Designing a minibinder against a Pseudomonas DUF3077 protein

An arginine stands out on this mostly helical site, a positive charge just past a short loop and right beside a strip of hydrophobic side chains. The target is a DUF3077 domain-containing protein from Pseudomonas, and the binder is a 92-residue minibinder that lays two helices against it. All structures and outcomes here come from a prediction model rather than measurement, and real binding may differ.

Target sequence: MDFGSHELEGDAVFSIKADVGLMEGIGLATGLTEGIHQLVHRLQLAANMGETIRTNELRALAFLVDAANTLNRRAQVALEKWEVQP

Starting binder: MSLSERFKEIEERIEKIEKIADLIDKVEEKAKKSGKVDDEILKKIKKYALEMIKAILEAIEKLDAESVKKAAEIVDEKAEIVKELAEIVLSS

Modelled complex:
């Protein structure tokens, strides 16, 4: 399952390897989401103190959010296929 | 709202956030050329973009229909405000 910019932009350079286990992928999404929260919080505090948010920081956060969502979606697809099989 | 629909709503808003980052680059480039752009407009645009990221992150974590709808509303509202502010800069 691919992520990391859209194919229309020519930048879809990342995918989740097929051998990543279901529980491993869920754990990665959880850890990544926690890290993103910490980064967002730090940037909010810095901005409230008058520091400039860099656009590439926003791009990096959007990429990380995309990755976390992709891991979650992959997990859901796997669970749905399991439910269909007796 | 199905779980598949929730993922689609989230993905669409991630794409919108990425397009907002591209718009911010254009605004910063225009501001650099003109030398007269209000720094507070740039700061506000970037703060709104961060709020959009935070909202979609909460939808990803909770993944319930209410959280996804709330995040979509926040992202769409803030994106429109950013576009309006960006147009002021780009048309100056």
């Amino acid at each position: 399952m691919d992520f990391g910019s859209h194919e229309l932009e020519g930048d879809a350079v990342f995918s989740i390897k097929a051998d990543v286990g279901l529980m491993e992928g869920i754990g990665l999404a959880t850890g990544l989401t926690e890290g993103i929260h910490q980064l967002v919080h730090r940037l909010q505090l810095a901005a409230n103190m008058g520091e400039t948010i860099r656009t590439n920081e926003l791009r990096a956060l959007a990429f990380l959010v995309d990755a976390a969502n992709t891991l979650n979606r992959r997990a859901q697809v796997a669970l749905e296929k399991w439910e269909v099989q007796p | 709202m199905s779980l598949s629909e929730r993922f689609k709503e989230i993905e669409e808003r991630i794409e919108k956030i990425e397009k907002i980052a591209d718009l911010i680059d254009k605004v910063e480039e225009k501001a650099k050329k003109s030398g007269k752009v209000d720094d507070e407009i740039l700061k506000k645009i970037k703060k709104y973009a961060l709020e959009m990221i935070k909202a979609i992150l909460e939808a990803i974590e909770k993944l319930d229909a209410e959280s996804v709808k709330k995040a979509a509303e926040i992202v769409d509202e803030k994106a429109e405000i950013v576009k309006e502010l960006a147009e002021i800069v780009l048309s100056s």

That arginine is the target's R59. Each round mutates the running best, which begins as the starting binder, and every mutation is on the binder.

1. Under E28->D, the predicted interface becomes much weaker. E28, on helix 1, hydrogen bonds to the target's T55, while the variant gets no reliable placement on the target. Aspartate keeps the charge but is one methylene shorter, so reach may be the problem. E28 stays.

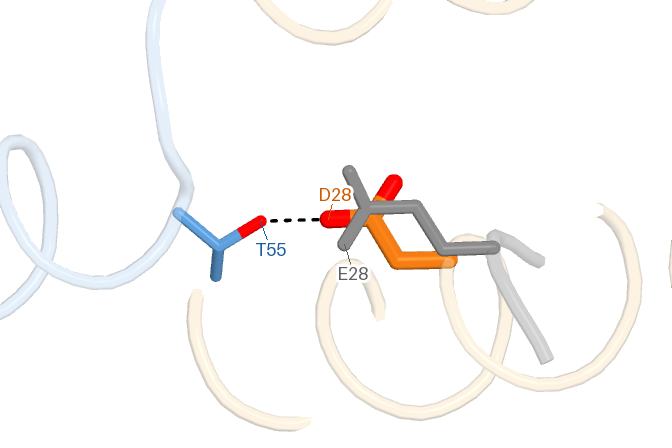
E28->D beside the target's T55, with the old side chain in gray, the new one in orange and target residues in blue. Each close-up shows one of several predicted models, with close polar atoms joined by dashes; the discussion ignores those that don't recur across predictions.

2. From what the model says, E11->N, A21->E and K54->R together likely have little effect on binding. Position 11 trades a salt bridge with target R73 for a hydrogen bond to N69. Position 21, already against target R59, adds a salt bridge to it and touches L58. On helix 2, R54 keeps target V40 and hydrogen bonds to Q44, while the binder's I10 loses target N69. Gains and losses may cancel, and none of these mutations is kept.

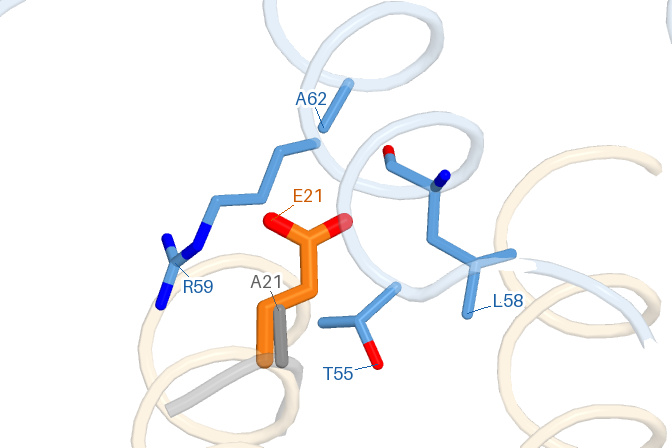
A21->E with the target's T55, L58, R59 and A62.

3. With the running best as the baseline, K46->R sharply lowers predicted affinity. K46, on helix 2, hydrogen bonds to the backbone of I53 in the target's loop and lies against that residue and L58. Arginine touches target T52 and I53 but gives up the hydrogen bond and L58, and the binder's I10, A21 and K47 also lose contacts. Positive charge alone is apparently not enough, so K46 stays.

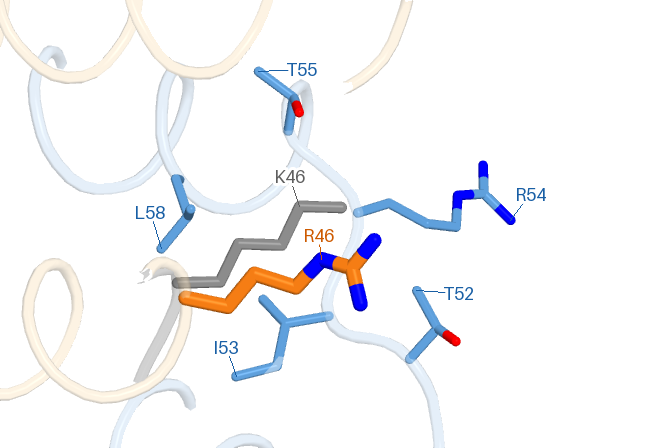
K46->R with the target's T52, I53, R54, T55 and L58.

4. Under S4->K, the modelled interface becomes stronger. Neither side chain makes a lasting target contact from this spot near the start of helix 1, and the binder's K47 actually loses its hydrogen bond to target N48. The contacts don't explain the gain. K4 joins the running best.

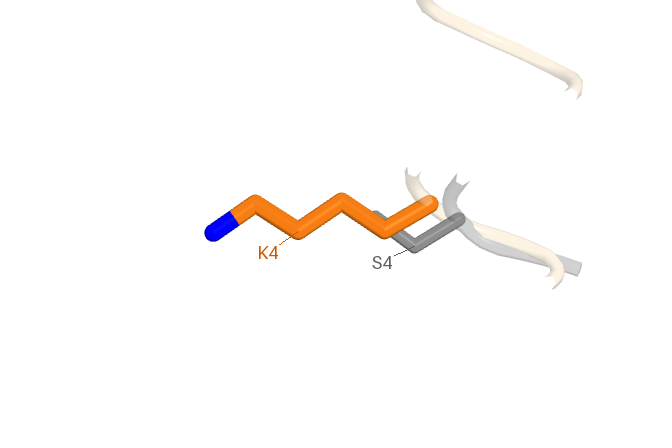
S4->K, with no target residue near enough to be drawn.

5. The model says L57->Y likely diminishes binding. L57, on helix 2, rests on the target's T33, I36 and H37. Tyrosine leaves T33, reaches V40 and hydrogen bonds to H37, while the binder's E61 loses H37 and sits near the like-charged target E34. The binder's V-shaped fit is not needed to explain this: the large ring may simply disturb its neighbours, including I60, which loses a backbone hydrogen bond to target N72. L57 stays.

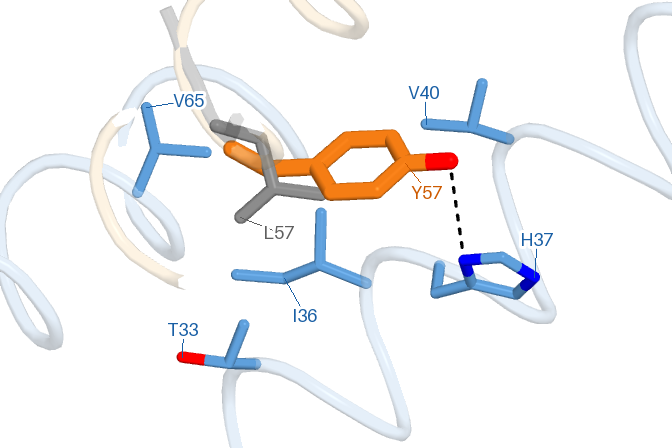
L57->Y with the target's T33, I36, H37, V40 and V65.

6. Relative to the running best, F7->I raises predicted affinity. Both side chains sit on the target's N72, R73 and Q76, but I7 adds a backbone hydrogen bond to N69. The binder's K4, I56 and L63 also pick up target Q76, V65 and N72, respectively. The more compact side chain plausibly lets this end of the binder settle closer. I7 is carried forward.

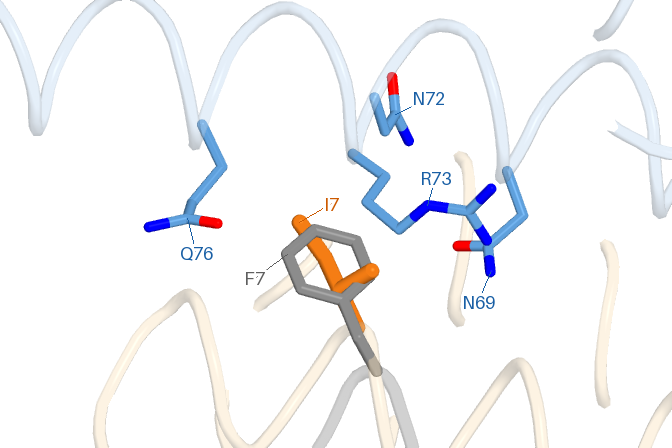
F7->I with the target's N69, N72, R73 and Q76.

7. Under K46->I, the interface is expected to become far weaker. The model can no longer dock the binder with confidence. Isoleucine has no side-chain donor to replace lysine's hydrogen bond to the backbone of target I53, which is a likely cause. The mutation is dropped.

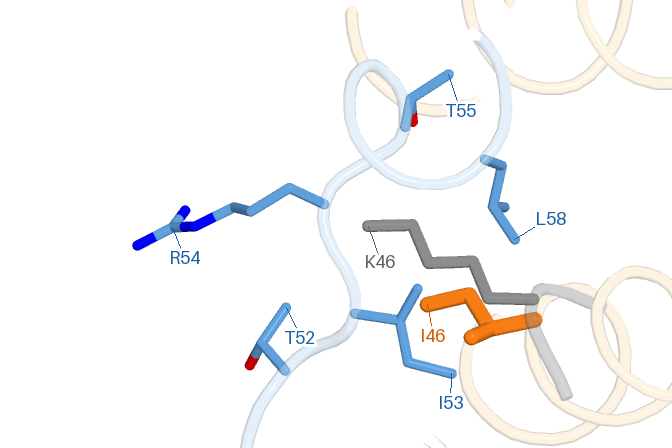
K46->I, overlaid on the earlier design's pose, with the target's T52, I53, R54, T55 and L58.

8. Going by the model, I7->L likely diminishes binding a great deal. Leucine keeps only target R73, losing N69, N72 and Q76, and the binder's I56 and L63 lose their contacts too. These side chains are isomers, so shape seems to matter more than greasiness here, with isoleucine branching closer to the backbone. I7 stays.

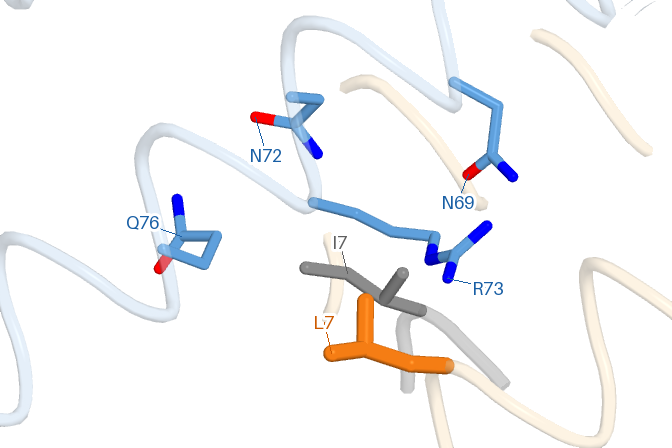
I7->L with the target's N69, N72, R73 and Q76.

9. Against the running best, E61->L lowers computed affinity by a wide margin. Leucine keeps the helix 2 contact with target T33 and removes the like-charge pairing with E34, which sounds helpful. However, the binder's I56 loses target V65, and I60 loses V65 and N69. The helix may sit differently without a polar residue here. E61 is retained.

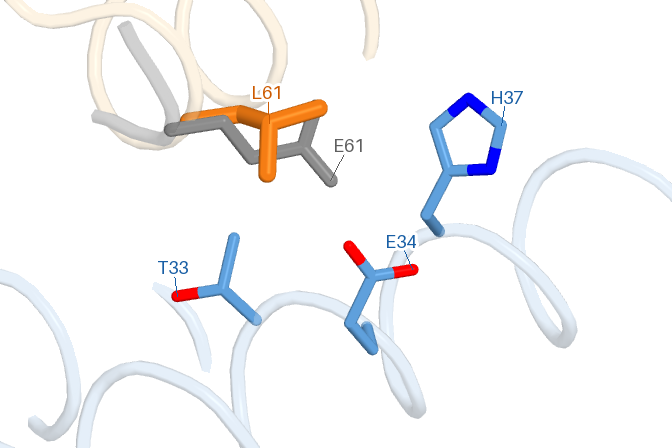
E61->L with the target's T33, E34 and H37.

10. Under K43->S, the predicted interface becomes neither stronger nor weaker. K43 only grazes G50 in the target's loop, and serine makes no consistent contact. This helix 2 position seems peripheral, and the running best is unchanged.

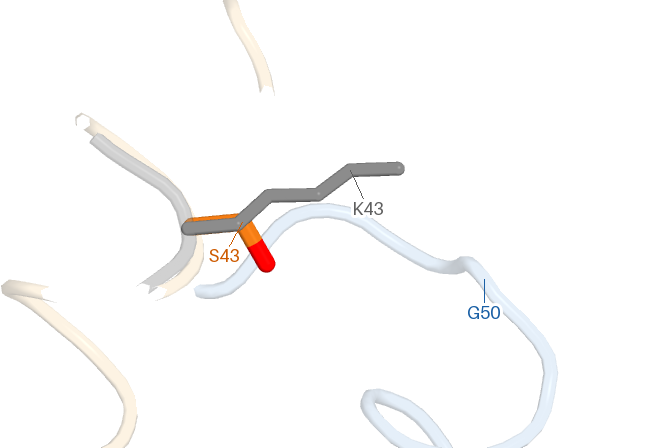
K43->S near the target's G50.

11. From what the model says, E28->Y, K46->Q and K47->I together likely leave binding about where it is. Y28 trades a hydrogen bond to target T55 for packing on T52 and T55 and a hydrogen bond to the I53 backbone. Q46 keeps its own bond to that backbone, while I47 keeps target A47 but loses N48. Elsewhere, the binder's I17 and D25 gain contacts, and L50 and K54 lose target V40. A neutral donor may be able to stand in at 46, though the other mutations could be compensating. The set is not kept.

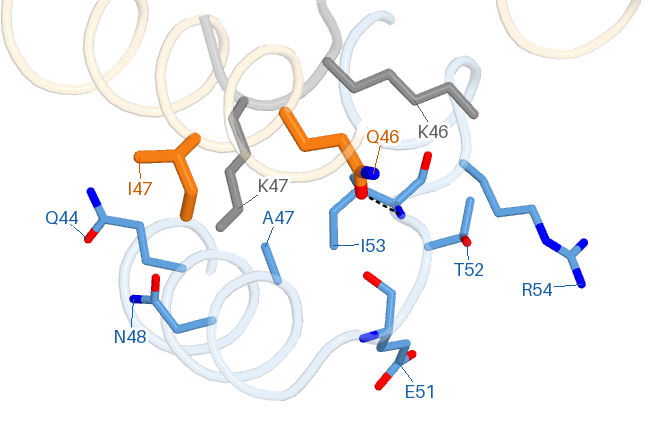
K46->Q and K47->I with the target's Q44, A47, N48, E51, T52, I53 and R54.

12. With the running best as the baseline, I56->F greatly lowers predicted affinity. The ring keeps target V65 and reaches N69, but over on helix 1, I7 loses target N69 and N72, and L3 loses Q76. Extra bulk on helix 2 may wedge the neighbouring helix away from the target. I56 stays.

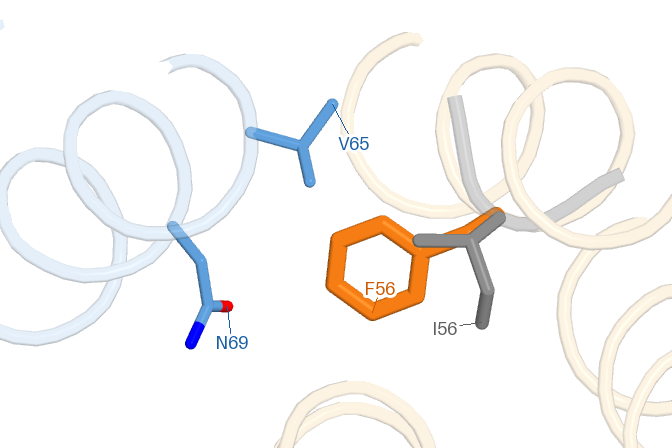
I56->F with the target's V65 and N69.

13. Under K46->E, the modelled interface becomes much weaker. No trustworthy bound arrangement emerges. A carboxylate cannot donate the hydrogen bond that lysine offers the backbone of target I53, so the same explanation fits again. K46 stays.

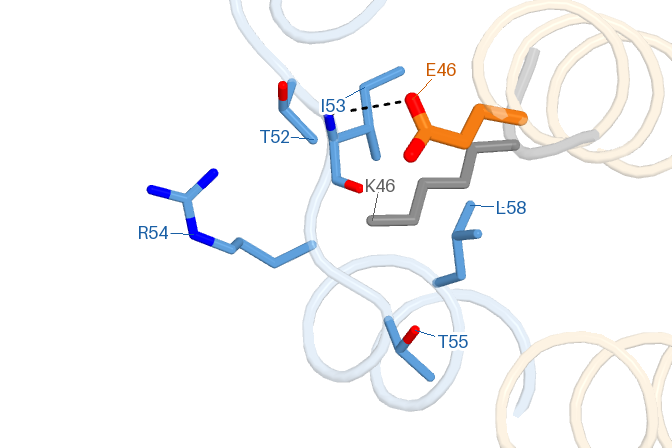
K46->E, overlaid on the earlier design's pose, with the target's T52, I53, R54, T55 and L58.

14. The model indicates that E11->W likely diminishes binding severely. The salt bridge to target R73 gives way to glancing contacts with D66, N69 and R73, and the binder's L50 and L63 lose target V40 and N72. Round 2 gives up that bridge without a net penalty, albeit alongside other mutations, so a bulky ring on a polar patch may be the bigger problem. E11 stays.

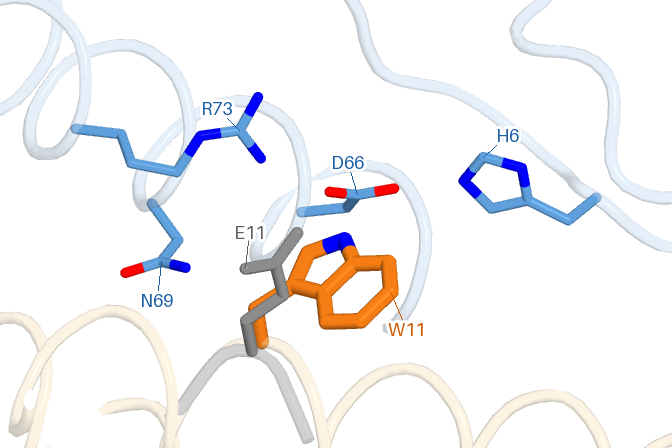
E11->W with the target's H6, D66, N69 and R73.

15. Compared with the running best, E18->F, L57->V and I60->V together raise predicted affinity. On helix 1, E18 sits near the like-charged target D66, whereas F18 packs against H6, E7, A62 and F63. On helix 2, V57 keeps all of leucine's partners, and V60 trades target V65 for T33 and A68 while holding N69 and N72. Replacing repulsion with packing is an appealing explanation, as is a closer fit from the valines, but their shares can't be separated. All three are carried forward.

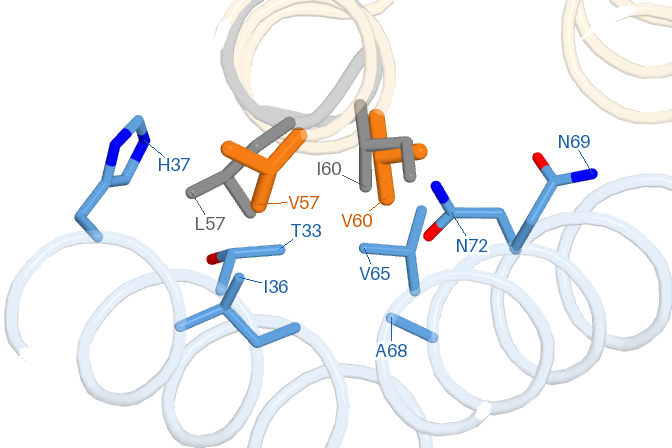
I60->V and L57->V with the target's T33, I36, H37, V65, A68, N69 and N72.

16. Under D25->E, the interface is expected to stay about as strong. Either acid forms the salt bridge to target R59, though the binder's I24 loses target T55 and K47 loses its hydrogen bond to N48. Arginine's flexibility probably accommodates both lengths. D25 stays.

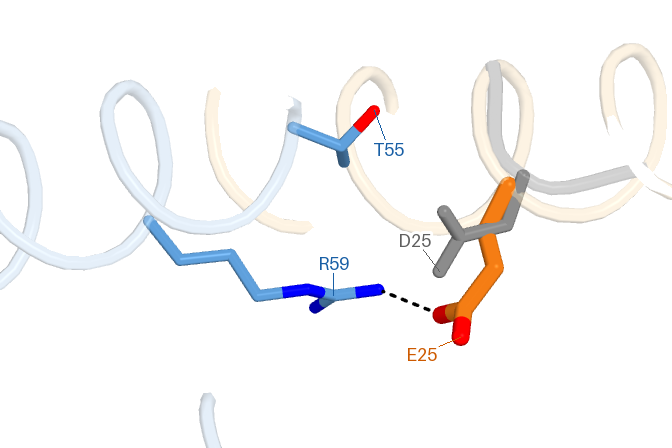
D25->E with the target's T55 and R59.

17. By the model's account, K46->L likely diminishes binding drastically. The binder again has no dependable position on the target. Leucine could mimic lysine's hydrocarbon stem but not its hydrogen bond to the backbone of target I53. The mutation is dropped.

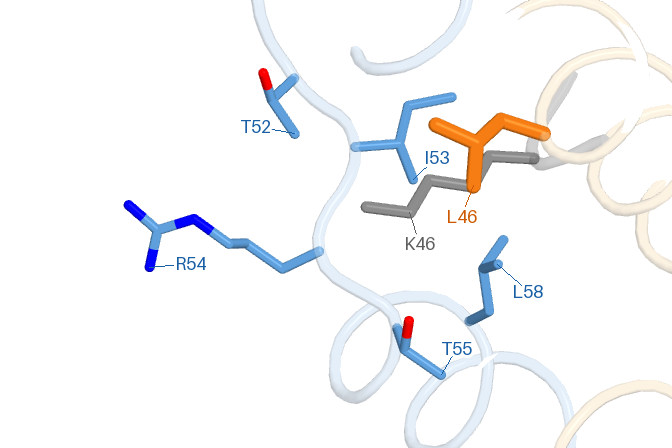
K46->L, overlaid on the earlier design's pose, with the target's T52, I53, R54, T55 and L58.

18. Set against the running best, I7->M, F18->L and I53->N lower predicted affinity steeply. With no credible docked structure, there are no new contacts to read. The mutations reshape position 7, remove the ring at 18 and make the binder's I53 polar where it meets target L58 and L61. Any of them could be responsible, and none is kept.

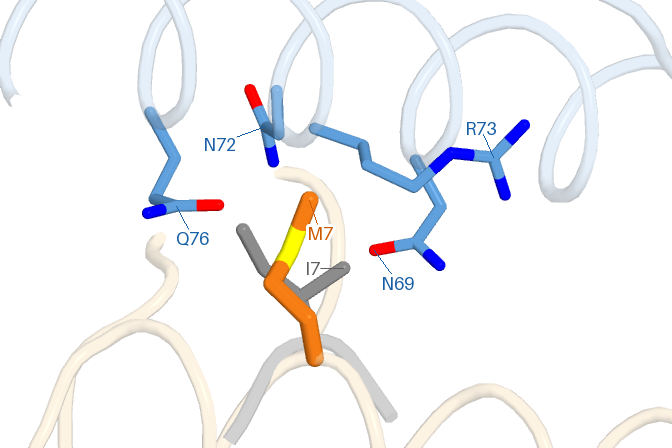
I7->M, overlaid on the earlier design's pose, with the target's N69, N72, R73 and Q76.

The overall best is the round 15 design, carrying S4->K, F7->I, E18->F, L57->V and I60->V. It is predicted to bind far better than the starting binder, with a confidently modelled interface.

Final binder: MSLKERIKEIEERIEKIFKIADLIDKVEEKAKKSGKVDDEILKKIKKYALEMIKAIVEAVEKLDAESVKKAAEIVDEKAEIVKELAEIVLSS

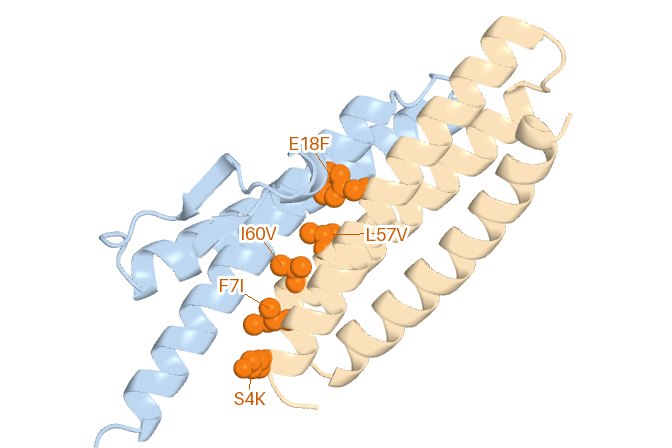
The whole final complex, with the target in pale blue, the binder in pale orange and side chains that differ from the start as orange spheres.

So what does this target want? At its loop, the predictions favor a side chain at binder position 46 that can donate a hydrogen bond to the backbone of target I53. Lysine does this, and glutamine does in one combination, while arginine, glutamate, isoleucine and leucine fare badly. Nearby, they favor glutamate over aspartate at 28, facing target T55, and accept either acid at 25, facing R59. The binder's D22 also pairs with R59, and E11 with R73.

Along the target's helices, the predictions favor compact, branched hydrophobic side chains: isoleucine rather than leucine or phenylalanine at binder position 7, and, as a set, valines at 57 and 60 with phenylalanine at 18. The binder's I14, L50 and I53 supply further packing around target V65, L43 and L58, and lysine is favored at 4 for unclear reasons. The other changes to avoid, on these predictions, are aromatic rings at binder positions 11, 56 and 57, and leucine in place of E61.